A glutamate on a strand of the target lies in the middle of this site, a negative charge among several greasy side chains. The target is 1,4-dihydroxy-2-naphthoyl-CoA hydrolase, a menaquinone biosynthesis enzyme from Actinomycetota, and the binder is a nanobody, numbered sequentially. All structures and changes in binding here are predictions, not measurements.

Target sequence: MLRTAGTLVERMGIELVEAAPERLVATMPVAGNTQPYGLLHGGASVVLAETLGSVGAALHAGPDRVAVGVDVNATHHRAVREGTVTGTAEPLHLGRTTASYQVVVTDEAGRRVCTARITSQLRDAPPR

Starting nanobody: EVQLLESGGGLVQPGGSLRLSCAASGRGFGLYSLAWFRQAPGKERELVSEIDMFGRTDYADSVKGRFTISRDNSKNTLYLQMNSLKPEDTAVYYCNAIRTYKRKLSEYWGQGTLVTVSS

In silico complex, binder last:
């Protein structure tokens, strides 16, 4: 957590607000994450979703394993020009070797902005 | 904001065991890195053990193999299982929680619980 300086998550202003294997929530500002026409970049929503899915998979994996992203799928439903979006992740599958999350990104009115599926592979962590 | 309250301290014989608990109030317990510190009379506060949000742990050399840190995020509680206690483990034990949020470090401390190991 303290080692976020210089990371993509820090640069994009992503802030975790809930974190458990069964539910994760994070916010992200639109400002600083826009595409050339001034709307939230679709790729920014994908980074938010990937972050949530990866954290969720890591929490499921436990301290002796790591989660590595394998697949990201996203569908963009609605443009956002300003404010803050919220990503909410819930598990689709929490297995021994794989974990999958659905992430829904919503605007400040709770409208669906993006729906994503994030799949991670779980592997043994290197020795400390 | 998080408030921390330690419990489980007491008087124990050398070789005995105690389990310390730290109950947290407030939101976002699962987002914090948590730690136990201790301070013996006349000494500086020292790190005993820490556990991050993913459950990864680290221990001071003086307690490795004897102490086990754990967290239960569903109960907002941090634990320290202390086995094979020695007189040099006598100290006030403090719970600590740390999080970076919006580039600002938030750090919270409990009031402490006294552990006395005496023959």
């Amino acid at each position: 957590m303290l080692r976020t300086a210089g990371t993509l998550v820090e640069r994009m202003g992503i802030e975790l607000v809930e974190a458990a294997p069964e539910r994760l929530v994070a916010t992200m500002p639109v400002a600083g994450n826009t595409q050339p026409y001034g709307l939230l970049h679709g790729g920014a929503s994908v980074v938010l979703a990937e972050t949530l899915g990866s954290v969720g998979a890591a929490l499921h994996a436990g301290p002796d394993r790591v989660a590595v992203g394998v697949d990201v799928n996203a569908t963009h439903h609605r443009a956002v020009r300003e404010g803050t979006v919220t990503g909410t992740a819930e598990p689709l599958h929490l297995g021994r070797t794989t974990a999958s999350y659905q992430v829904v990104v919503t605007d400040e009115a709770g409208r669906r902005v993006c729906t994503a599926r994030i799949t991670s592979q779980l592997r043994d962590a290197p020795p400390r | 904001e998080v408030q921390l309250l330690e419990s489980g301290g007491g008087l124990v014989q050398p070789g005995g065991s105690l389990r310390l608990s730290c109950a947290a109030s407030g939101r976002g317990f699962g987002l914090y890195s948590l730690a136990w510190f201790r301070q013996a009379p006349g000494k500086e506060r020292e790190l005993v053990s820490e556990i991050d949000m993913f459950g990864r742990t680290d221990y001071a050399d003086s307690v490795k193999g004897r102490f086990t840190i754990s967290r239960d995020n569903s109960k907002n509680t941090l634990y320290l299982q202390m086995n094979s206690l020695k007189p040099e483990d006598t100290a006030v034990y403090y719970c600590n929680a740390i999080r970076t949020y919006k580039r600002k470090l938030s750090e919270y401390w409990g009031q402490g619980t006294l552990v006395t190991v005496s023959s």

That glutamate is the target's Glu15, initially met by the binder's CDR3 loop. CDR1 lies farther along the same strand, while CDR2 rests on a helix bearing the target's Val55, Ala58 and Leu59.

What does D58E do in CDR2? It is predicted to be tolerated, and the working design stays unchanged. The binder's Asp58 has no lasting partner, whereas the longer glutamate forms a salt bridge with the target's Arg128. Perhaps water competes too well for these charges for the pairing to pay.

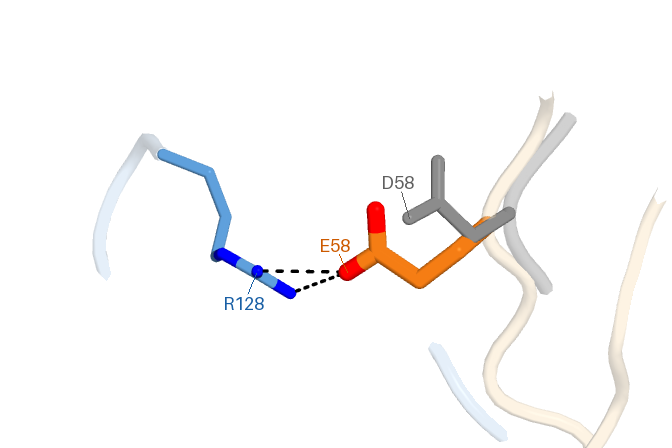
D58E beside the target's Arg128, with the old side chain gray, the new one orange and target residues blue. Dashes in these pictures mark polar contacts in a single prediction; the description keeps to bonds found in a majority of the models.

How about I98P in CDR3? It is predicted to be severely damaging. Ile98 rests against the target's Leu2, and with proline the binder cannot be placed reliably. Proline restricts the backbone and lacks an amide hydrogen, so it may distort the loop's base.

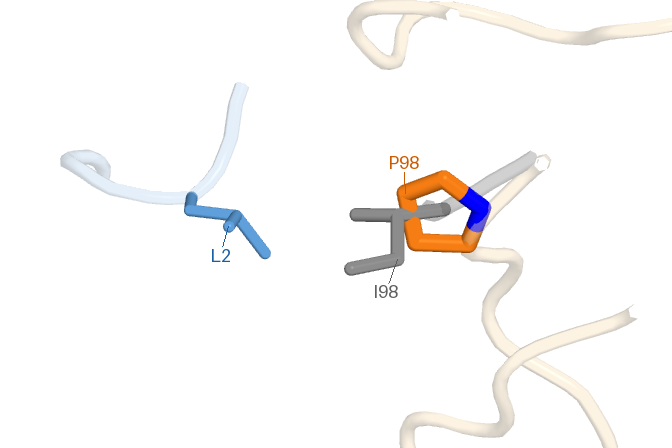
I98P near the target's Leu2, with the variant laid onto the earlier pose.

What follows from K102G in CDR3? This candidate is expected to be a stronger binder and becomes the working design. Lys102 lies against the target's Glu15 and hydrogen-bonds to it through its backbone; glycine only grazes Thr4, Ile14 and Glu15. Elsewhere, the binder gains contacts with the target's Met1 and Glu18. A smaller, more flexible residue plausibly lets the loop settle better.

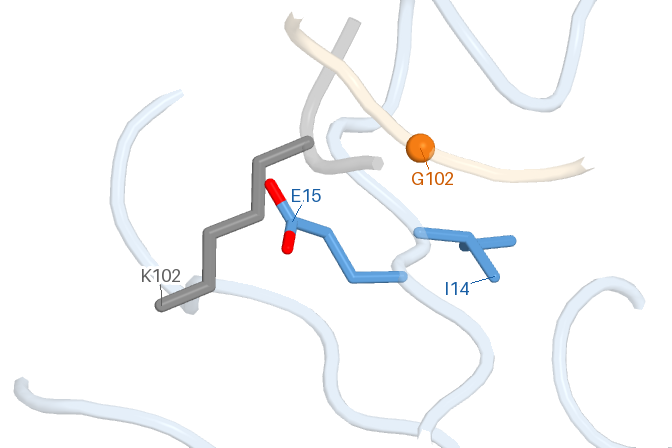
K102G near the target's Ile14 and Glu15, with the old binder laid onto the new pose.

What happens with L31Y+F54A, in CDR1 and CDR2? The pair is predicted to impair binding greatly. Leu31 covers the target's strand from Leu16 to Ala19, and Phe54 covers the helix; afterward, no dependable placement emerges. Tyrosine may crowd the strand, or alanine may leave the helix bare.

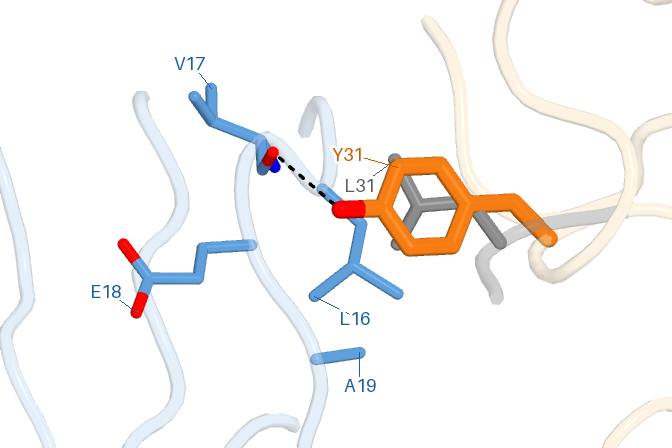
L31Y with the target's Leu16, Val17, Glu18 and Ala19.

And F54H+G55D, both in CDR2? This candidate is expected to be a weaker binder. Histidine keeps phenylalanine's contacts with the helix, and aspartate presses on the target's Pro63, which glycine only brushes. The binder gains a salt bridge to the target's Arg3, while its Ser33 loses Met1. Polar groups on nonpolar surfaces could explain the cost, though neither replacement is isolated.

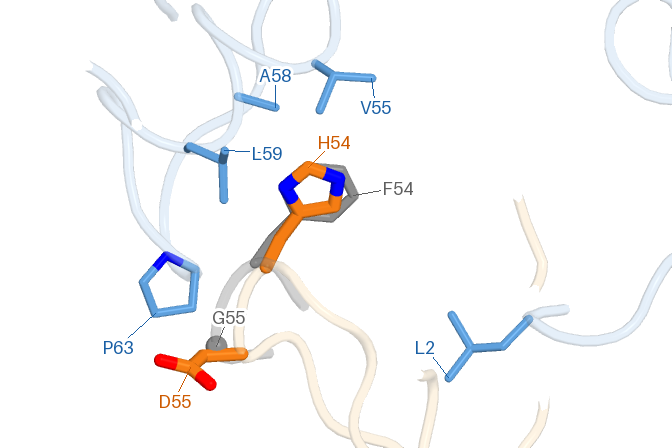
F54H+G55D with the target's Leu2, Val55, Ala58, Leu59 and Pro63.

Where does T100P, in CDR3, leave us? It is predicted to be tolerated, but is not carried forward. Thr100 touches the target's Leu2, while proline has no persistent partner. That contact seems dispensable, and proline evidently suits this position better than position 98.

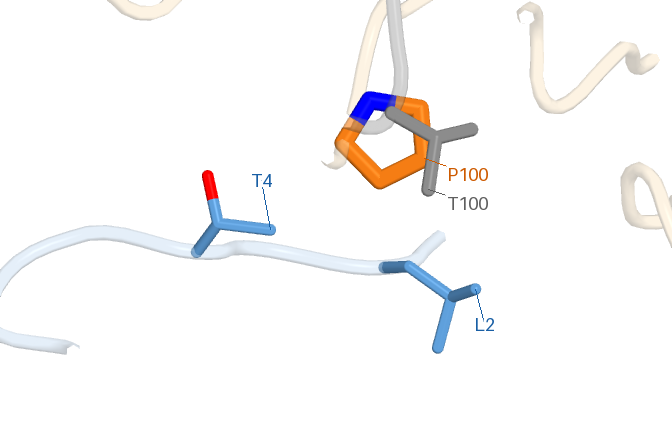
T100P near the target's Leu2 and Thr4.

What comes of R99S+G102A in CDR3? It is predicted to be damaging. Arg99 makes a salt bridge with the target's Glu15 and a hydrogen bond to the Leu16 backbone, and the short serine keeps neither. Alanine at 102 merely skims Glu15. The lost arginine is a likely cause, but the added methyl group may contribute.

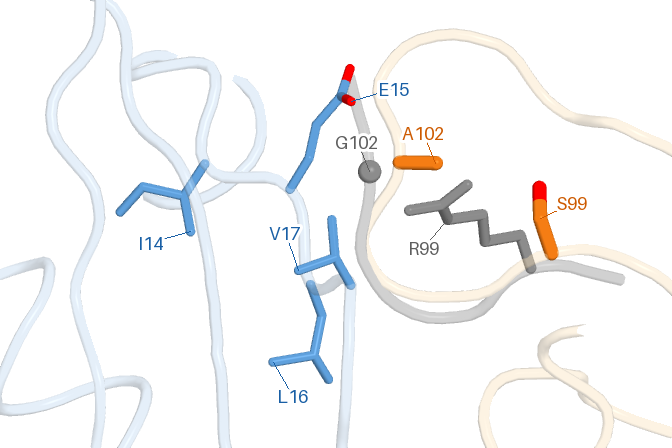
R99S+G102A with the target's Ile14, Glu15, Leu16 and Val17.

How does F54W+G102Y, spanning CDR2 and CDR3, fare? It is expected to be a much weaker binder. Tryptophan retains the helix contacts and adds the target's Leu2; tyrosine meets Thr4 and Glu10 and hydrogen-bonds to the backbone of Val9 and Ile14. Yet the binder shifts, and its Tyr101 loses the target's Val9 and Leu16. The extra bulk may pry that ring from its seat.

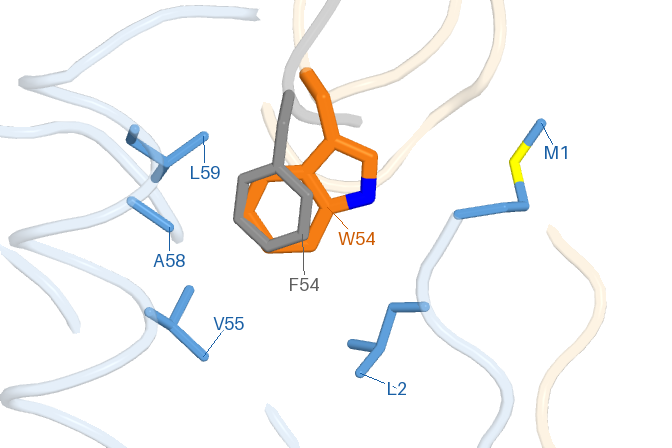
F54W with the target's Met1, Leu2, Val55, Ala58 and Leu59.

What is the effect of Y101F in CDR3? It is predicted to improve binding and joins the working design. Both rings sit among the target's Thr4, Val9, Leu16, Thr51 and Val55, so this largely nonpolar pocket probably prefers not to bury a hydroxyl. The binder's Met53 also gains the target's Leu2, and its Arg103 gains a hydrogen bond to the Glu10 backbone.

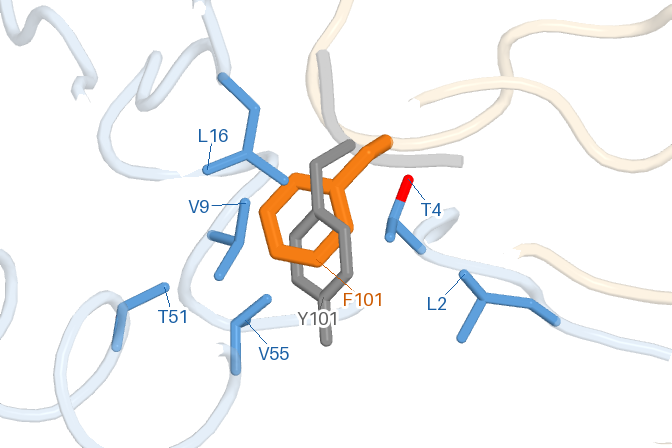
Y101F among the target's Leu2, Thr4, Val9, Leu16, Thr51 and Val55.

What about L31H in CDR1? It is predicted to be tolerated, leaving the working design as it is. Histidine keeps leucine's contacts with the target's Leu16 and Val17 but gives up Glu18 and Ala19. The binder's Arg99 regains a salt bridge with Glu15, which may compensate.

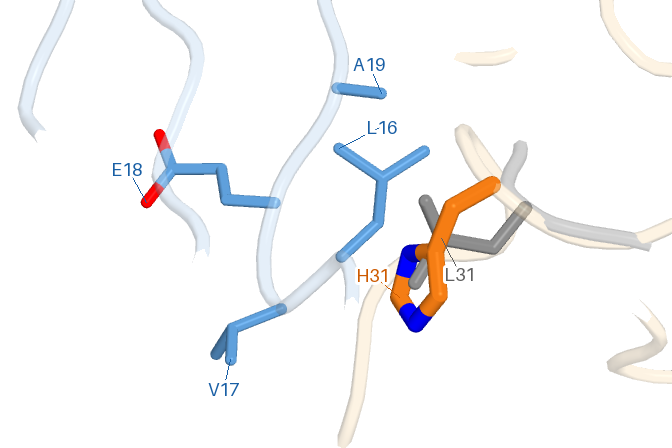
L31H with the target's Leu16, Val17, Glu18 and Ala19.

How does binding respond to S33L+R103L, in CDR1 and CDR3? The pair is predicted to impair it. Leu33 reaches the target's Met1, where serine only grazes Leu2. Leu103 touches Glu15 but cannot reproduce arginine's hydrogen bonds to the target's backbone at Glu10 and Arg11. The binder's Thr100 and Phe101 also lose Thr4. Arginine may steady the loop, though either replacement could be responsible.

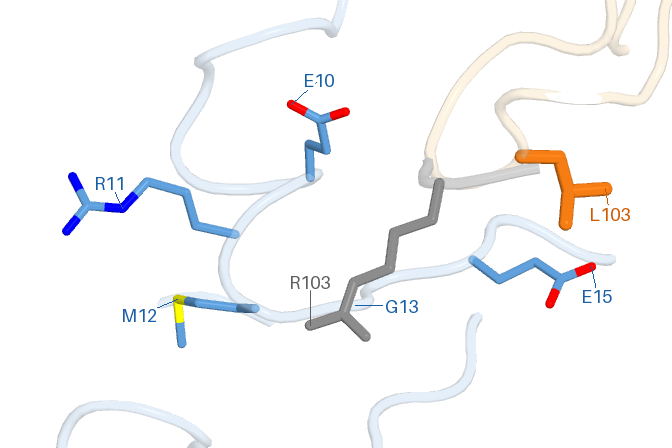
R103L with the target's Glu10, Arg11, Met12, Gly13 and Glu15.

What do we get from R56V+T57K in CDR2? The candidate is predicted to bind about as well and is not retained. Valine keeps arginine's contact with the target's Pro63 and adds Arg128, while lysine loses threonine's backbone hydrogen bond to Arg128. This edge appears forgiving, unless the two effects cancel.

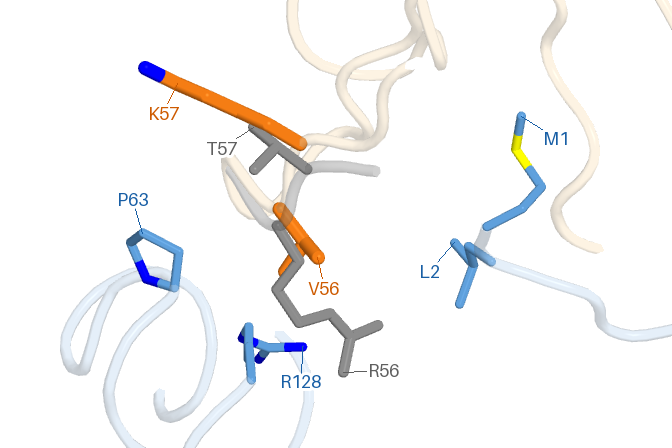
R56V+T57K with the target's Met1, Leu2, Pro63 and Arg128.

And D52Q+G55N in the same loop? It is predicted to be highly damaging. The binder's Asp52 lies against the target's Met1 and its Gly55 just reaches Pro63; the candidate has no trustworthy bound arrangement. Such modest contacts hardly explain this, so the CDR2 turn may need one or both original residues for its shape.

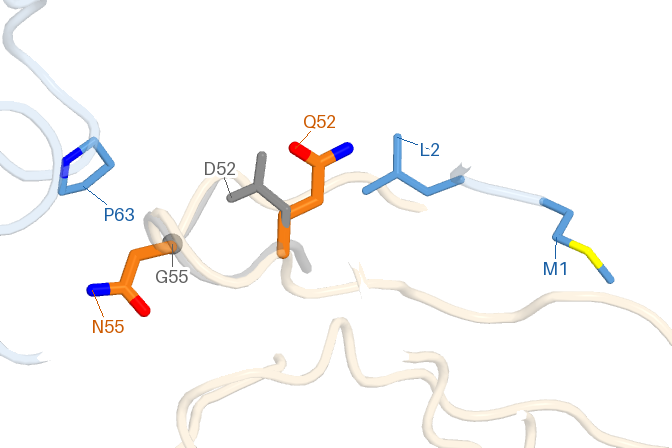
D52Q+G55N with the target's Met1, Leu2 and Pro63.

What does G30L+L105R do, in CDR1 and CDR3? It is predicted to be advantageous, and both replacements enter the working design. Neither original residue has a steady partner. Leu30 now rests on the target's Ala19 and Leu59, and Arg105 forms a salt bridge with Glu10. Each suits its surroundings, but their contributions cannot be separated.

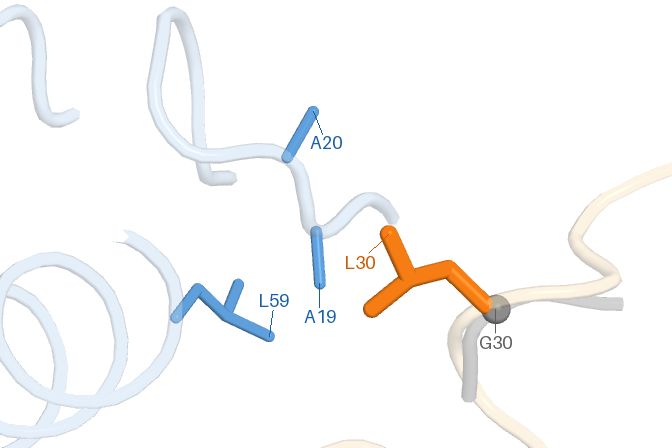
G30L with the target's Ala19, Ala20 and Leu59.

How about L30V+F101Y in those same loops? This candidate is expected to be a weaker binder. The shorter valine loses the target's Leu59 and scarcely reaches Ala19. Tyrosine gains a backbone hydrogen bond with Leu16 but loses Thr4, and the binder's Gly102 and Arg103 lose hydrogen bonds to Thr4 and Glu10, respectively. This agrees with the earlier preference for phenylalanine, although valine may share the blame.

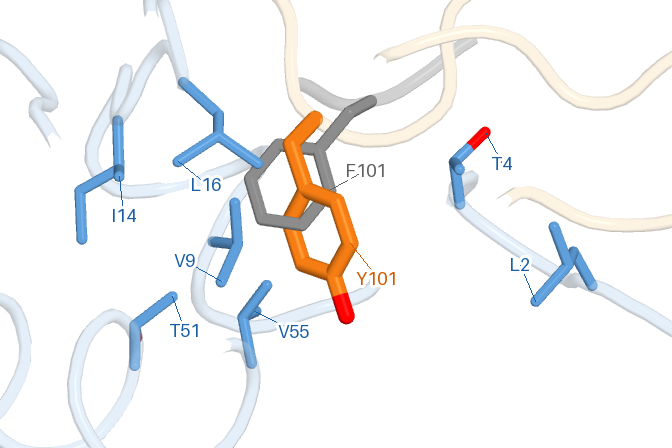
F101Y with the target's Leu2, Thr4, Val9, Ile14, Leu16, Thr51 and Val55.

The best design is therefore G30L+Y101F+K102G+L105R, expected to be a far stronger binder than the start, with a confidently modelled interface.

Final nanobody: EVQLLESGGGLVQPGGSLRLSCAASGRGFLLYSLAWFRQAPGKERELVSEIDMFGRTDYADSVKGRFTISRDNSKNTLYLQMNSLKPEDTAVYYCNAIRTFGRKRSEYWGQGTLVTVSS

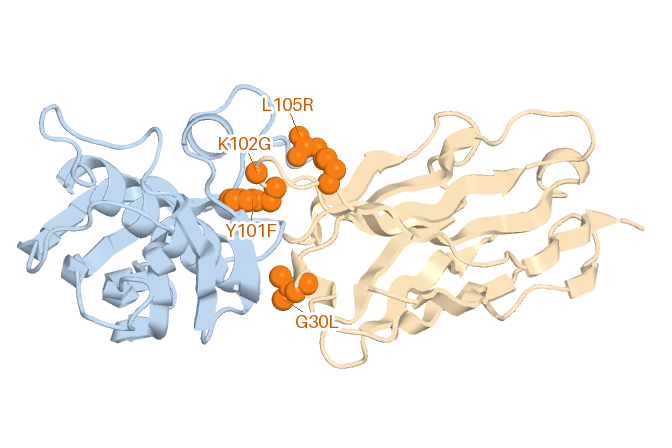
The final complex, with the target pale blue, the binder pale orange and the changed side chains as orange spheres.

So what does this target want? The predictions favor nonpolar side chains on its greasy surfaces: phenylalanine at binder position 101 in the pocket by Val9 and Leu16, Phe54 on the helix, and Leu30 across Ala19 and Leu59. Along the target's strand, position 31 accepts leucine or histidine. They favor glycine at 102, with arginines at 99, 103 and 105 to meet the target's Glu10, Glu15 and nearby backbone. Support for Phe54, Leu30 and the arginines comes from paired replacements, so it is less certain.

The predictions disfavor proline at binder position 98 and a hydroxyl on the ring at 101. More tentatively, they disfavor added bulk at 54 and 102, and disturbing the binder's Asp52 and Gly55. Extra contacts earn little at the edge near the target's Arg128, and are best avoided where they come with dislodging the central ring.